# Reshaping a minibinder for a bacterial Fe2OG dioxygenase domain

The starting design is a 75-residue minibinder that lays two strands along its target, a bacterial Fe2OG dioxygenase domain-containing protein. The structures and binding effects described here are model predictions, and experiments might show something different.

Target sequence: MHINIIDNYFNREECNQLIELYSRFKYLAEPFYNVIPLKVKDLLPKKFITKINKTTTLINKSKIDWIEVVKWPLGSYKELHYDCQKDTTKLSSITFLNDDYEGGELYFKDETVIKPRVGRAVFFDGNFYEHGVNKVNKKIRWQLTGFYE

Starting design: MRLFPGSRDGNEWRFPLEYRDLLTGKLYRYDIVVTLNASGQPVVDLEPVDDPSGPTFIVFDLDFLSRLARSRLRR

Co-folded model of the target and the binder:
Amino acid sequence: MHINIIDNYFNREECNQLIELYSRFKYLAEPFYNVIPLKVKDLLPKKFITKINKTTTLINKSKIDWIEVVKWPLGSYKELHYDCQKDTTKLSSITFLNDDYEGGELYFKDETVIKPRVGRAVFFDGNFYEHGVNKVNKKIRWQLTGFYE
Amino acid sequence: MRLFPGSRDGNEWRFPLEYRDLLTGKLYRYDIVVTLNASGQPVVDLEPVDDPSGPTFIVFDLDFLSRLARSRLRR
């Protein structure tokens, strides 16, 4: 199974726009374990939706099922897991919206870690490959999460 | 993708890479950089040698990344 890493997938301004969107609509966000996701599929400007659908079509002919901007507060983490999405889910993505925090790295079962970089997107089959997020040790981690079918 | 022989400087391993962008067909030069984080996990980063003007699509085999990351655990 391939991991698709796309640097500069969104530029810093676009990443900031996604964080600002979260702030604007945070009253719709609900805590989930130790993170705070906001579902944004219906809130995103069309350019984001179009770009993401083009990418996932190229990778494996999948389309957006659901997209979230996720706030990862200081001390938040996710243990090694499968995404456990619908049987029709073909792909997952994590896009780093900032990188001015410490910890909070995406890792896989073999402990391989992907360095956070603003606008770096990682597309992979989260139902098949176990992955987690190391504890955020400083500041706040912001992530765009996608699931595709 | 072409990976070239790597080099080590302390806790940093650097592997030159040539990659043809999936969307544009342009050839880019990168380094795959492997370091250890505070927990001792191998951290994989990509550093462009030539500054790209836009998105760069790099596809890896997860087993390939795993082998690169683990090469440091033996020494």

One binder strand, residues 41 to 46, pairs its backbone with target Val113 and Lys115, while binder Asp45 forms salt bridges with target Arg117 and Arg120. The next strand pairs with target Ile3, Ile5 and Asp7. A helix follows, reaching target Phe108 and Asp110. Each mutant is built from, and compared with, the best design so far, called the parent sequence.

1. Q41Y+F60Y changes both strands. Binder Gln41 rests on target Val113 and hydrogen bonds to Asn134, while binder Phe60 pairs with target Ile3 and leans on Ile5. The predicted effect is strongly negative. The mutant has no reliable pose, so neither tyrosine can be singled out.

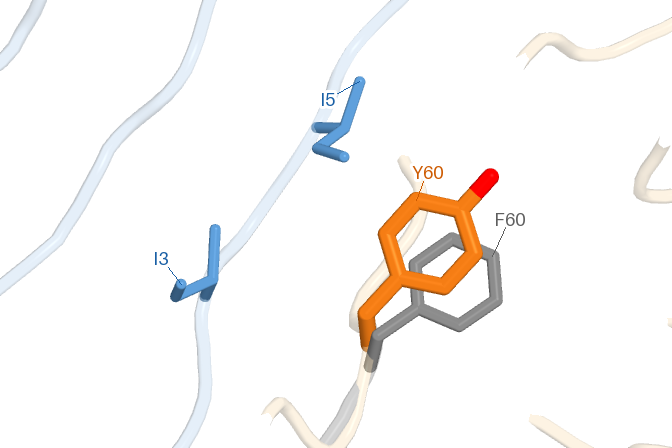
F60Y beside target Ile3 and Ile5, with the old side chain gray, the new one orange and target residues blue. Only one of the repeated predictions is pictured each time, with dashes for its possible hydrogen bonds; the text goes by what most predictions agree on, which may be fewer bonds.

2. I58R replaces a binder isoleucine whose backbone pairs with target Ile5. The predicted effect is neutral. Arginine keeps the pairing and adds a hydrogen bond to the Ile5 backbone and a salt bridge to target Asp7. An exposed salt bridge may barely repay the cost of pulling its charges away from water.

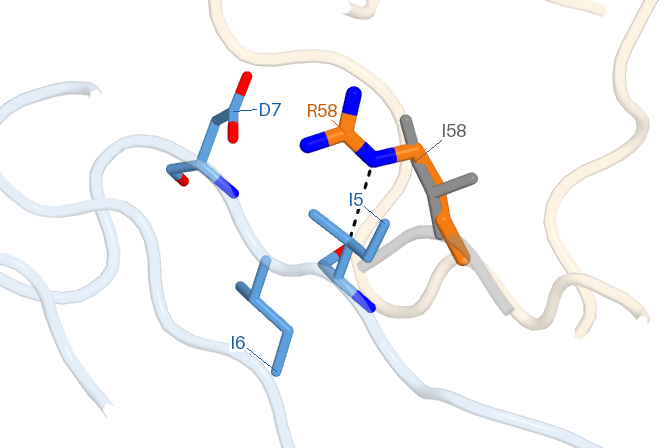
I58R with target Ile5, Ile6 and Asp7.

3. Q41W+F57D+V59I alters binder Gln41 again, along with Phe57, which lies against target Ile6, and Val59, which meets target His2. The predicted effect is sharply negative, and no dependable pose emerges. A bulky tryptophan or a charge beside Ile6 could be responsible, but the mutations are not separated.

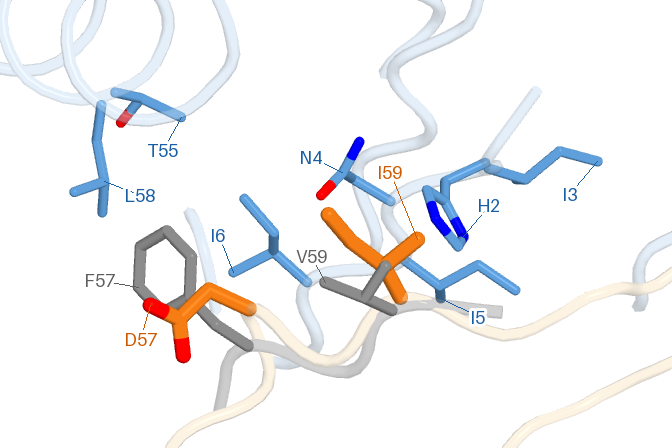
V59I and F57D overlaid on the parent's pose, with target residues including His2, Asn4, Ile6 and Leu58.

4. T56V swaps a hydroxyl for a methyl on a binder residue whose backbone bonds to target Asp7. Predicted binding is essentially unchanged. Valine, similar in shape, keeps that bond.

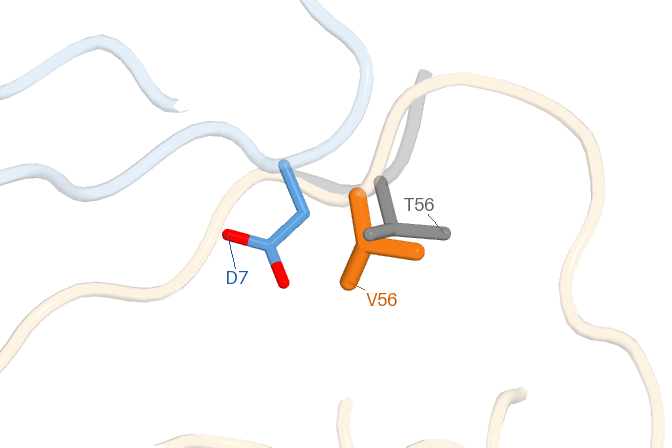
T56V next to target Asp7.

5. I58V+D61K+R70H involves binder Ile58, paired with target Ile5, and two marginal contacts: Asp61 grazes target Met1 and His2, and Arg70 brushes target Asp110. The predicted effect is positive, making this the parent sequence. Val58 keeps the pairing, Lys61 settles against target His2, and His70 reaches target Glu111. The closer contacts may help, though the gain belongs to the three mutations together.

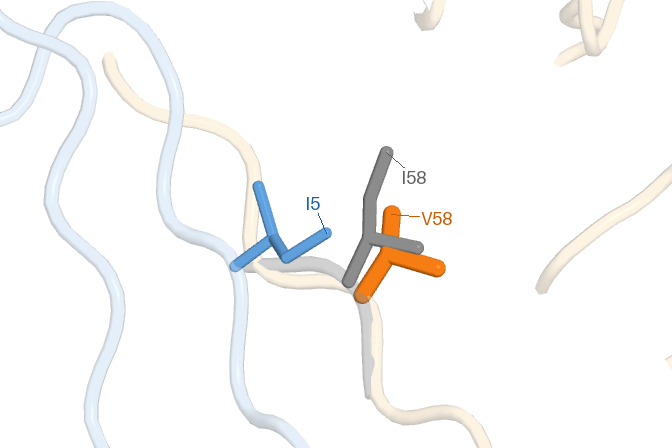
I58V beside target Ile5.

6. R72A trims a residue in the binder's helix that has no lasting contact with the target. Here the predicted effect is positive, and the mutation is kept. Ala72 makes no steady contact either, but binder Gln41 gains a hydrogen bond to target Glu111, His70 shifts from target Glu111 to Asp110, and Pro55 and Ser66 lose some packing. The benefit is presumably indirect, perhaps reflecting alanine's preference for helices.

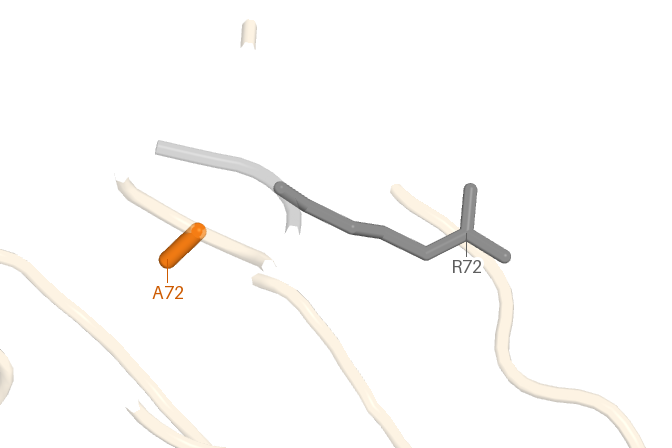
R72A, with no target residue near enough to be drawn.

7. V59T puts a hydroxyl on the binder residue that touches target His2. The predicted effect is neutral. Threonine holds that contact and hydrogen bonds to target Asn4, possibly just replacing a bond to water.

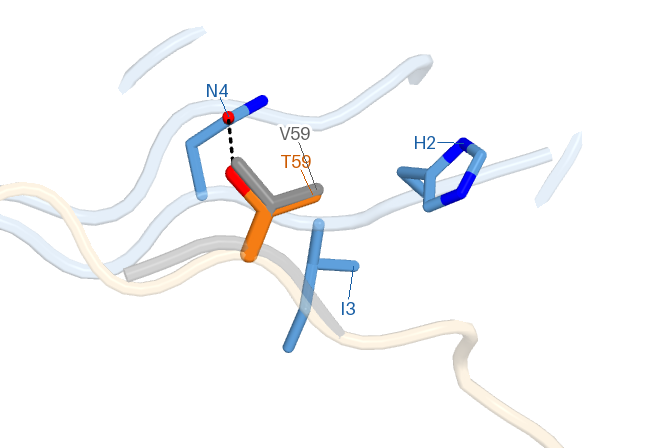
V59T with target His2, Ile3 and Asn4.

8. F60T removes the binder ring that leans on target Ile5. The predicted effect is negative. Backbone pairing with target Ile3 survives but the Ile5 contact goes, suggesting that threonine is too small to cover this hydrophobic patch.

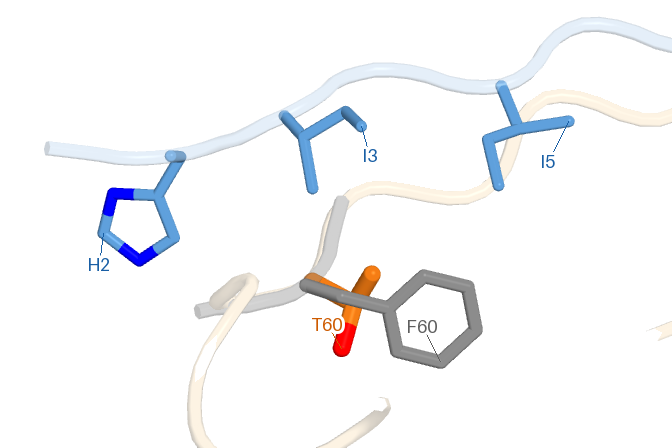
F60T near target His2, Ile3 and Ile5.

9. F60Y+K61G changes the same ring and its neighbor, binder Lys61, which rests on target His2. For this pair, the predicted effect is negative. Tyr60 keeps the phenylalanine's contacts, while Gly61 hardly reaches His2. Glycine may loosen the strand, or the added hydroxyl may sit poorly among the target's isoleucines.

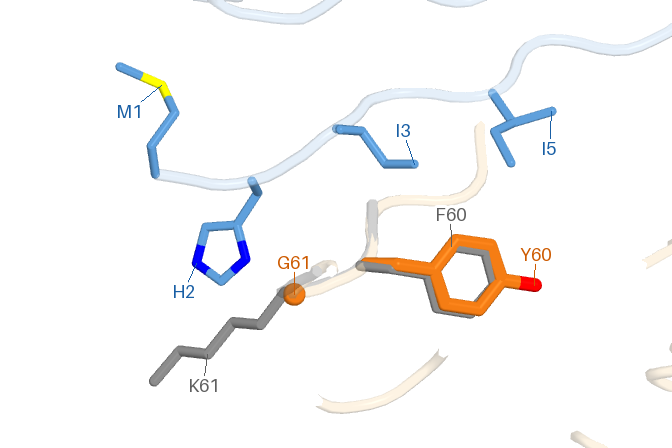
F60Y and K61G with target Met1, His2, Ile3 and Ile5.

10. Q41E+P42D+K61P replaces binder Gln41, now bonded to target Glu111 and Asn134, as well as Pro42, paired with target Val113, and Lys61, against target His2. The predicted effect is strongly negative, with no trustworthy pose. Two acids near Glu111 could be repelled, and proline could disrupt the other strand.

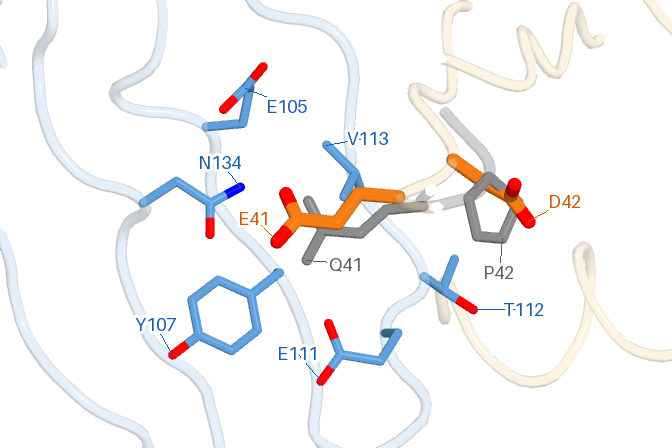
Q41E and P42D overlaid on the parent's pose, with target residues including Glu105, Glu111, Val113 and Asn134.

11. L62M sits at the start of the binder's helix, where leucine nestles against target Ile3, Phe108 and Tyr129. The predicted effect is positive, and Met62 joins the parent sequence. It keeps all three contacts and restores a backbone bond to target Met1 seen in the starting design. Binder Phe60 also gains packing against target Ile3, and Pro55 against target Asn8. The flexible, unbranched methionine probably lets this region seat better.

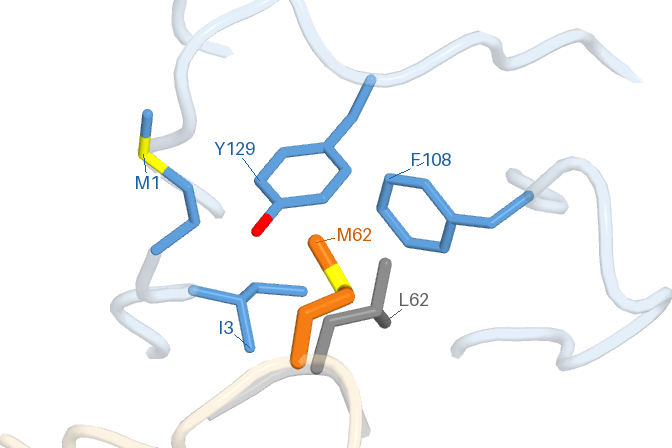
L62M among target Met1, Ile3, Phe108 and Tyr129.

12. Q41R changes only the binder glutamine that bonds to target Glu111 and Asn134 and rests on Val113. The predicted effect is negative. Arginine forms a salt bridge with Glu111 but loses Asn134 and Val113, and binder Pro55 leaves target Asn8. One charge pair seems a poor trade for an amide that reaches three partners.

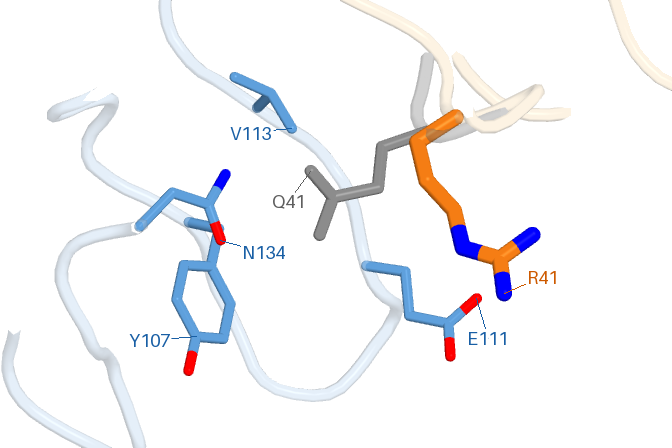
Q41R with target Tyr107, Glu111, Val113 and Asn134.

13. Y28R+F57M alters binder Tyr28, which has no steady target contact, and Phe57, which lies against target Asn4, Ile6 and Ile59. The predicted effect is positive, so both carry forward. Met57 touches the same three residues, Arg28 has no steady partner, and binder Asn37 gains a hydrogen bond to target Glu105. The contacts do not reveal which mutation helps.

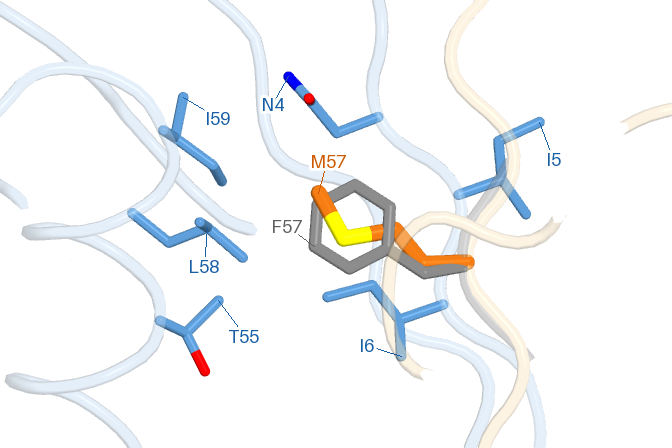
F57M with target residues including Asn4, Ile6, Leu58 and Ile59.

14. Q41R is tried on this new parent, where binder Gln41 still spans target Glu111, Val113 and Asn134. This time the predicted effect is strongly negative. Arginine again holds only Glu111. Binder Asn37 also loses target Glu105 and Pro42 loses target Glu111, a wider disturbance that may explain the larger penalty.

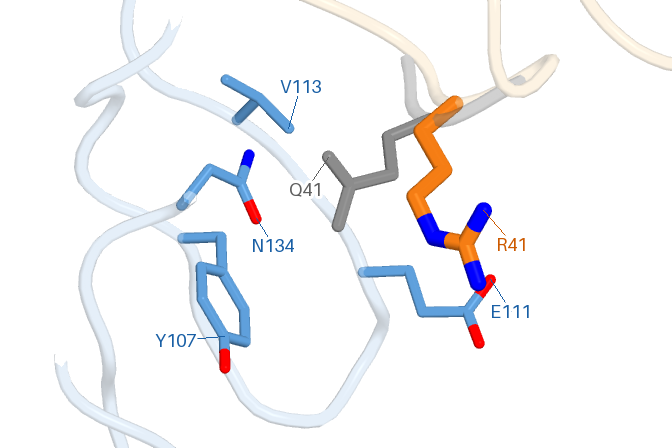
Q41R in the updated parent, beside target Tyr107, Glu111, Val113 and Asn134.

15. P52V+T56V+R75Q changes binder Pro52, which skims target Asn8, Thr56, paired with target Asp7, and Arg75, which has no regular partner. Together, their predicted effect is negative. Contacts at those positions stay much the same. Binder Gly54 and Ala69 pick up target Asn8 and Thr112 respectively, but Asn37's bond to target Glu105 is lost, which may contribute.

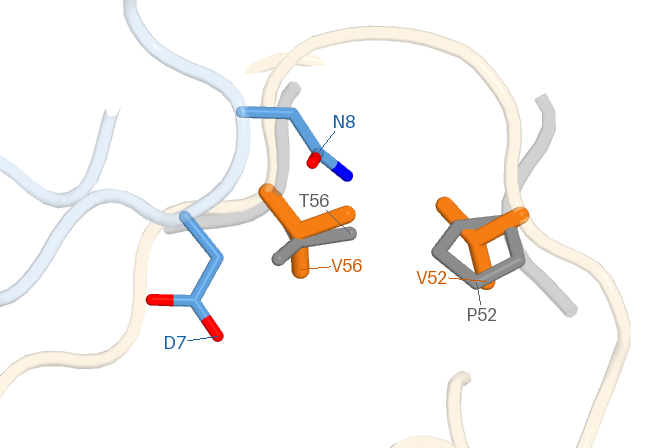
T56V and P52V near target Asp7 and Asn8.

16. T56V now comes alone, at the binder threonine paired with target Asp7. The predicted effect is negative, although it was neutral on the starting design. The backbone bond persists, so the contacts leave the difference unexplained. This mutation could account for the previous mutant's decline.

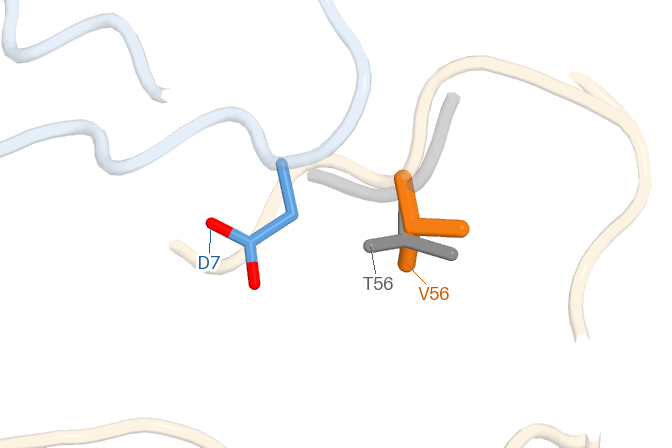
T56V in the updated parent, beside target Asp7.

17. V59T returns, with binder Val59 now touching both target His2 and Asn4. Again the predicted effect is neutral. Threonine exchanges packing against Asn4 for a hydrogen bond, apparently an even trade.

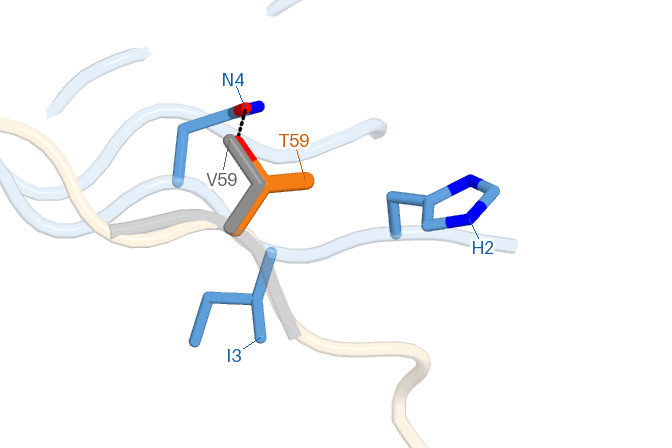
V59T in the updated parent, with target His2, Ile3 and Asn4.

18. Q41R+G54A+T56V replaces binder Gln41, with its three target partners, Gly54, which grazes target Asp7 and Asn8, and Thr56, paired with target Asp7. The predicted effect is strongly negative. Binder Ala54 and Pro52 gain backbone bonds to target Asn8, but Arg41 holds only Glu111, and binder Asn37, Pro42 and Pro55 lose contacts. Q41R alone is similarly costly on this parent, making it the likely main cause.

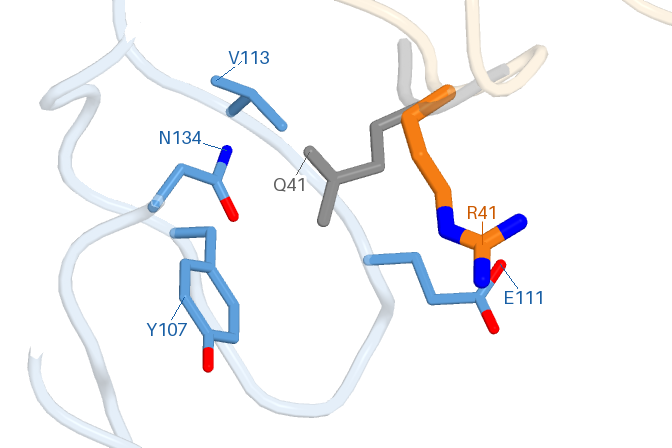
Q41R with target Tyr107, Glu111, Val113 and Asn134, in the triple mutant.

The best design is mutant 13, which carries Y28R+F57M+I58V+D61K+L62M+R70H+R72A. Its interface is confidently modelled, and its predicted binding is far better than that of the starting design.

Final design: MRLFPGSRDGNEWRFPLEYRDLLTGKLRRYDIVVTLNASGQPVVDLEPVDDPSGPTMVVFKMDFLSRLAHSALRR

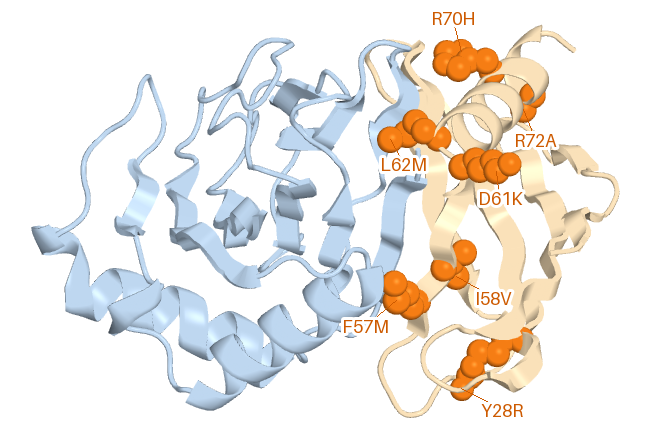
The whole final complex, with the target pale blue, the binder pale orange and side chains that differ from the start as orange spheres.

The predictions favor a binder that pairs backbones with two target strands, one at Val113 and Lys115 and the other at Ile3, Ile5 and Asp7. Binder position 41 does best as glutamine, whose amide links target Glu111 and Asn134. Position 60 prefers a large hydrophobe such as phenylalanine over target Ile3 and Ile5, and position 62 prefers methionine to leucine against target Ile3, Phe108 and Tyr129. Methionine also fits at 57, beside target Ile6. Binder Asp45 keeps its salt bridges to target Arg117 and Arg120, though it is never varied.

Positions 58 and 59 tolerate the polar side chains tried, with no predicted gain from their extra bonds. The predictions argue against arginine at 41, a small polar residue at 60 and, in the improved design, valine at 56. Aromatics at 41, acids at 41, 42 or 57, and glycine or proline at 61 also deserve caution, although they appear only alongside other mutations.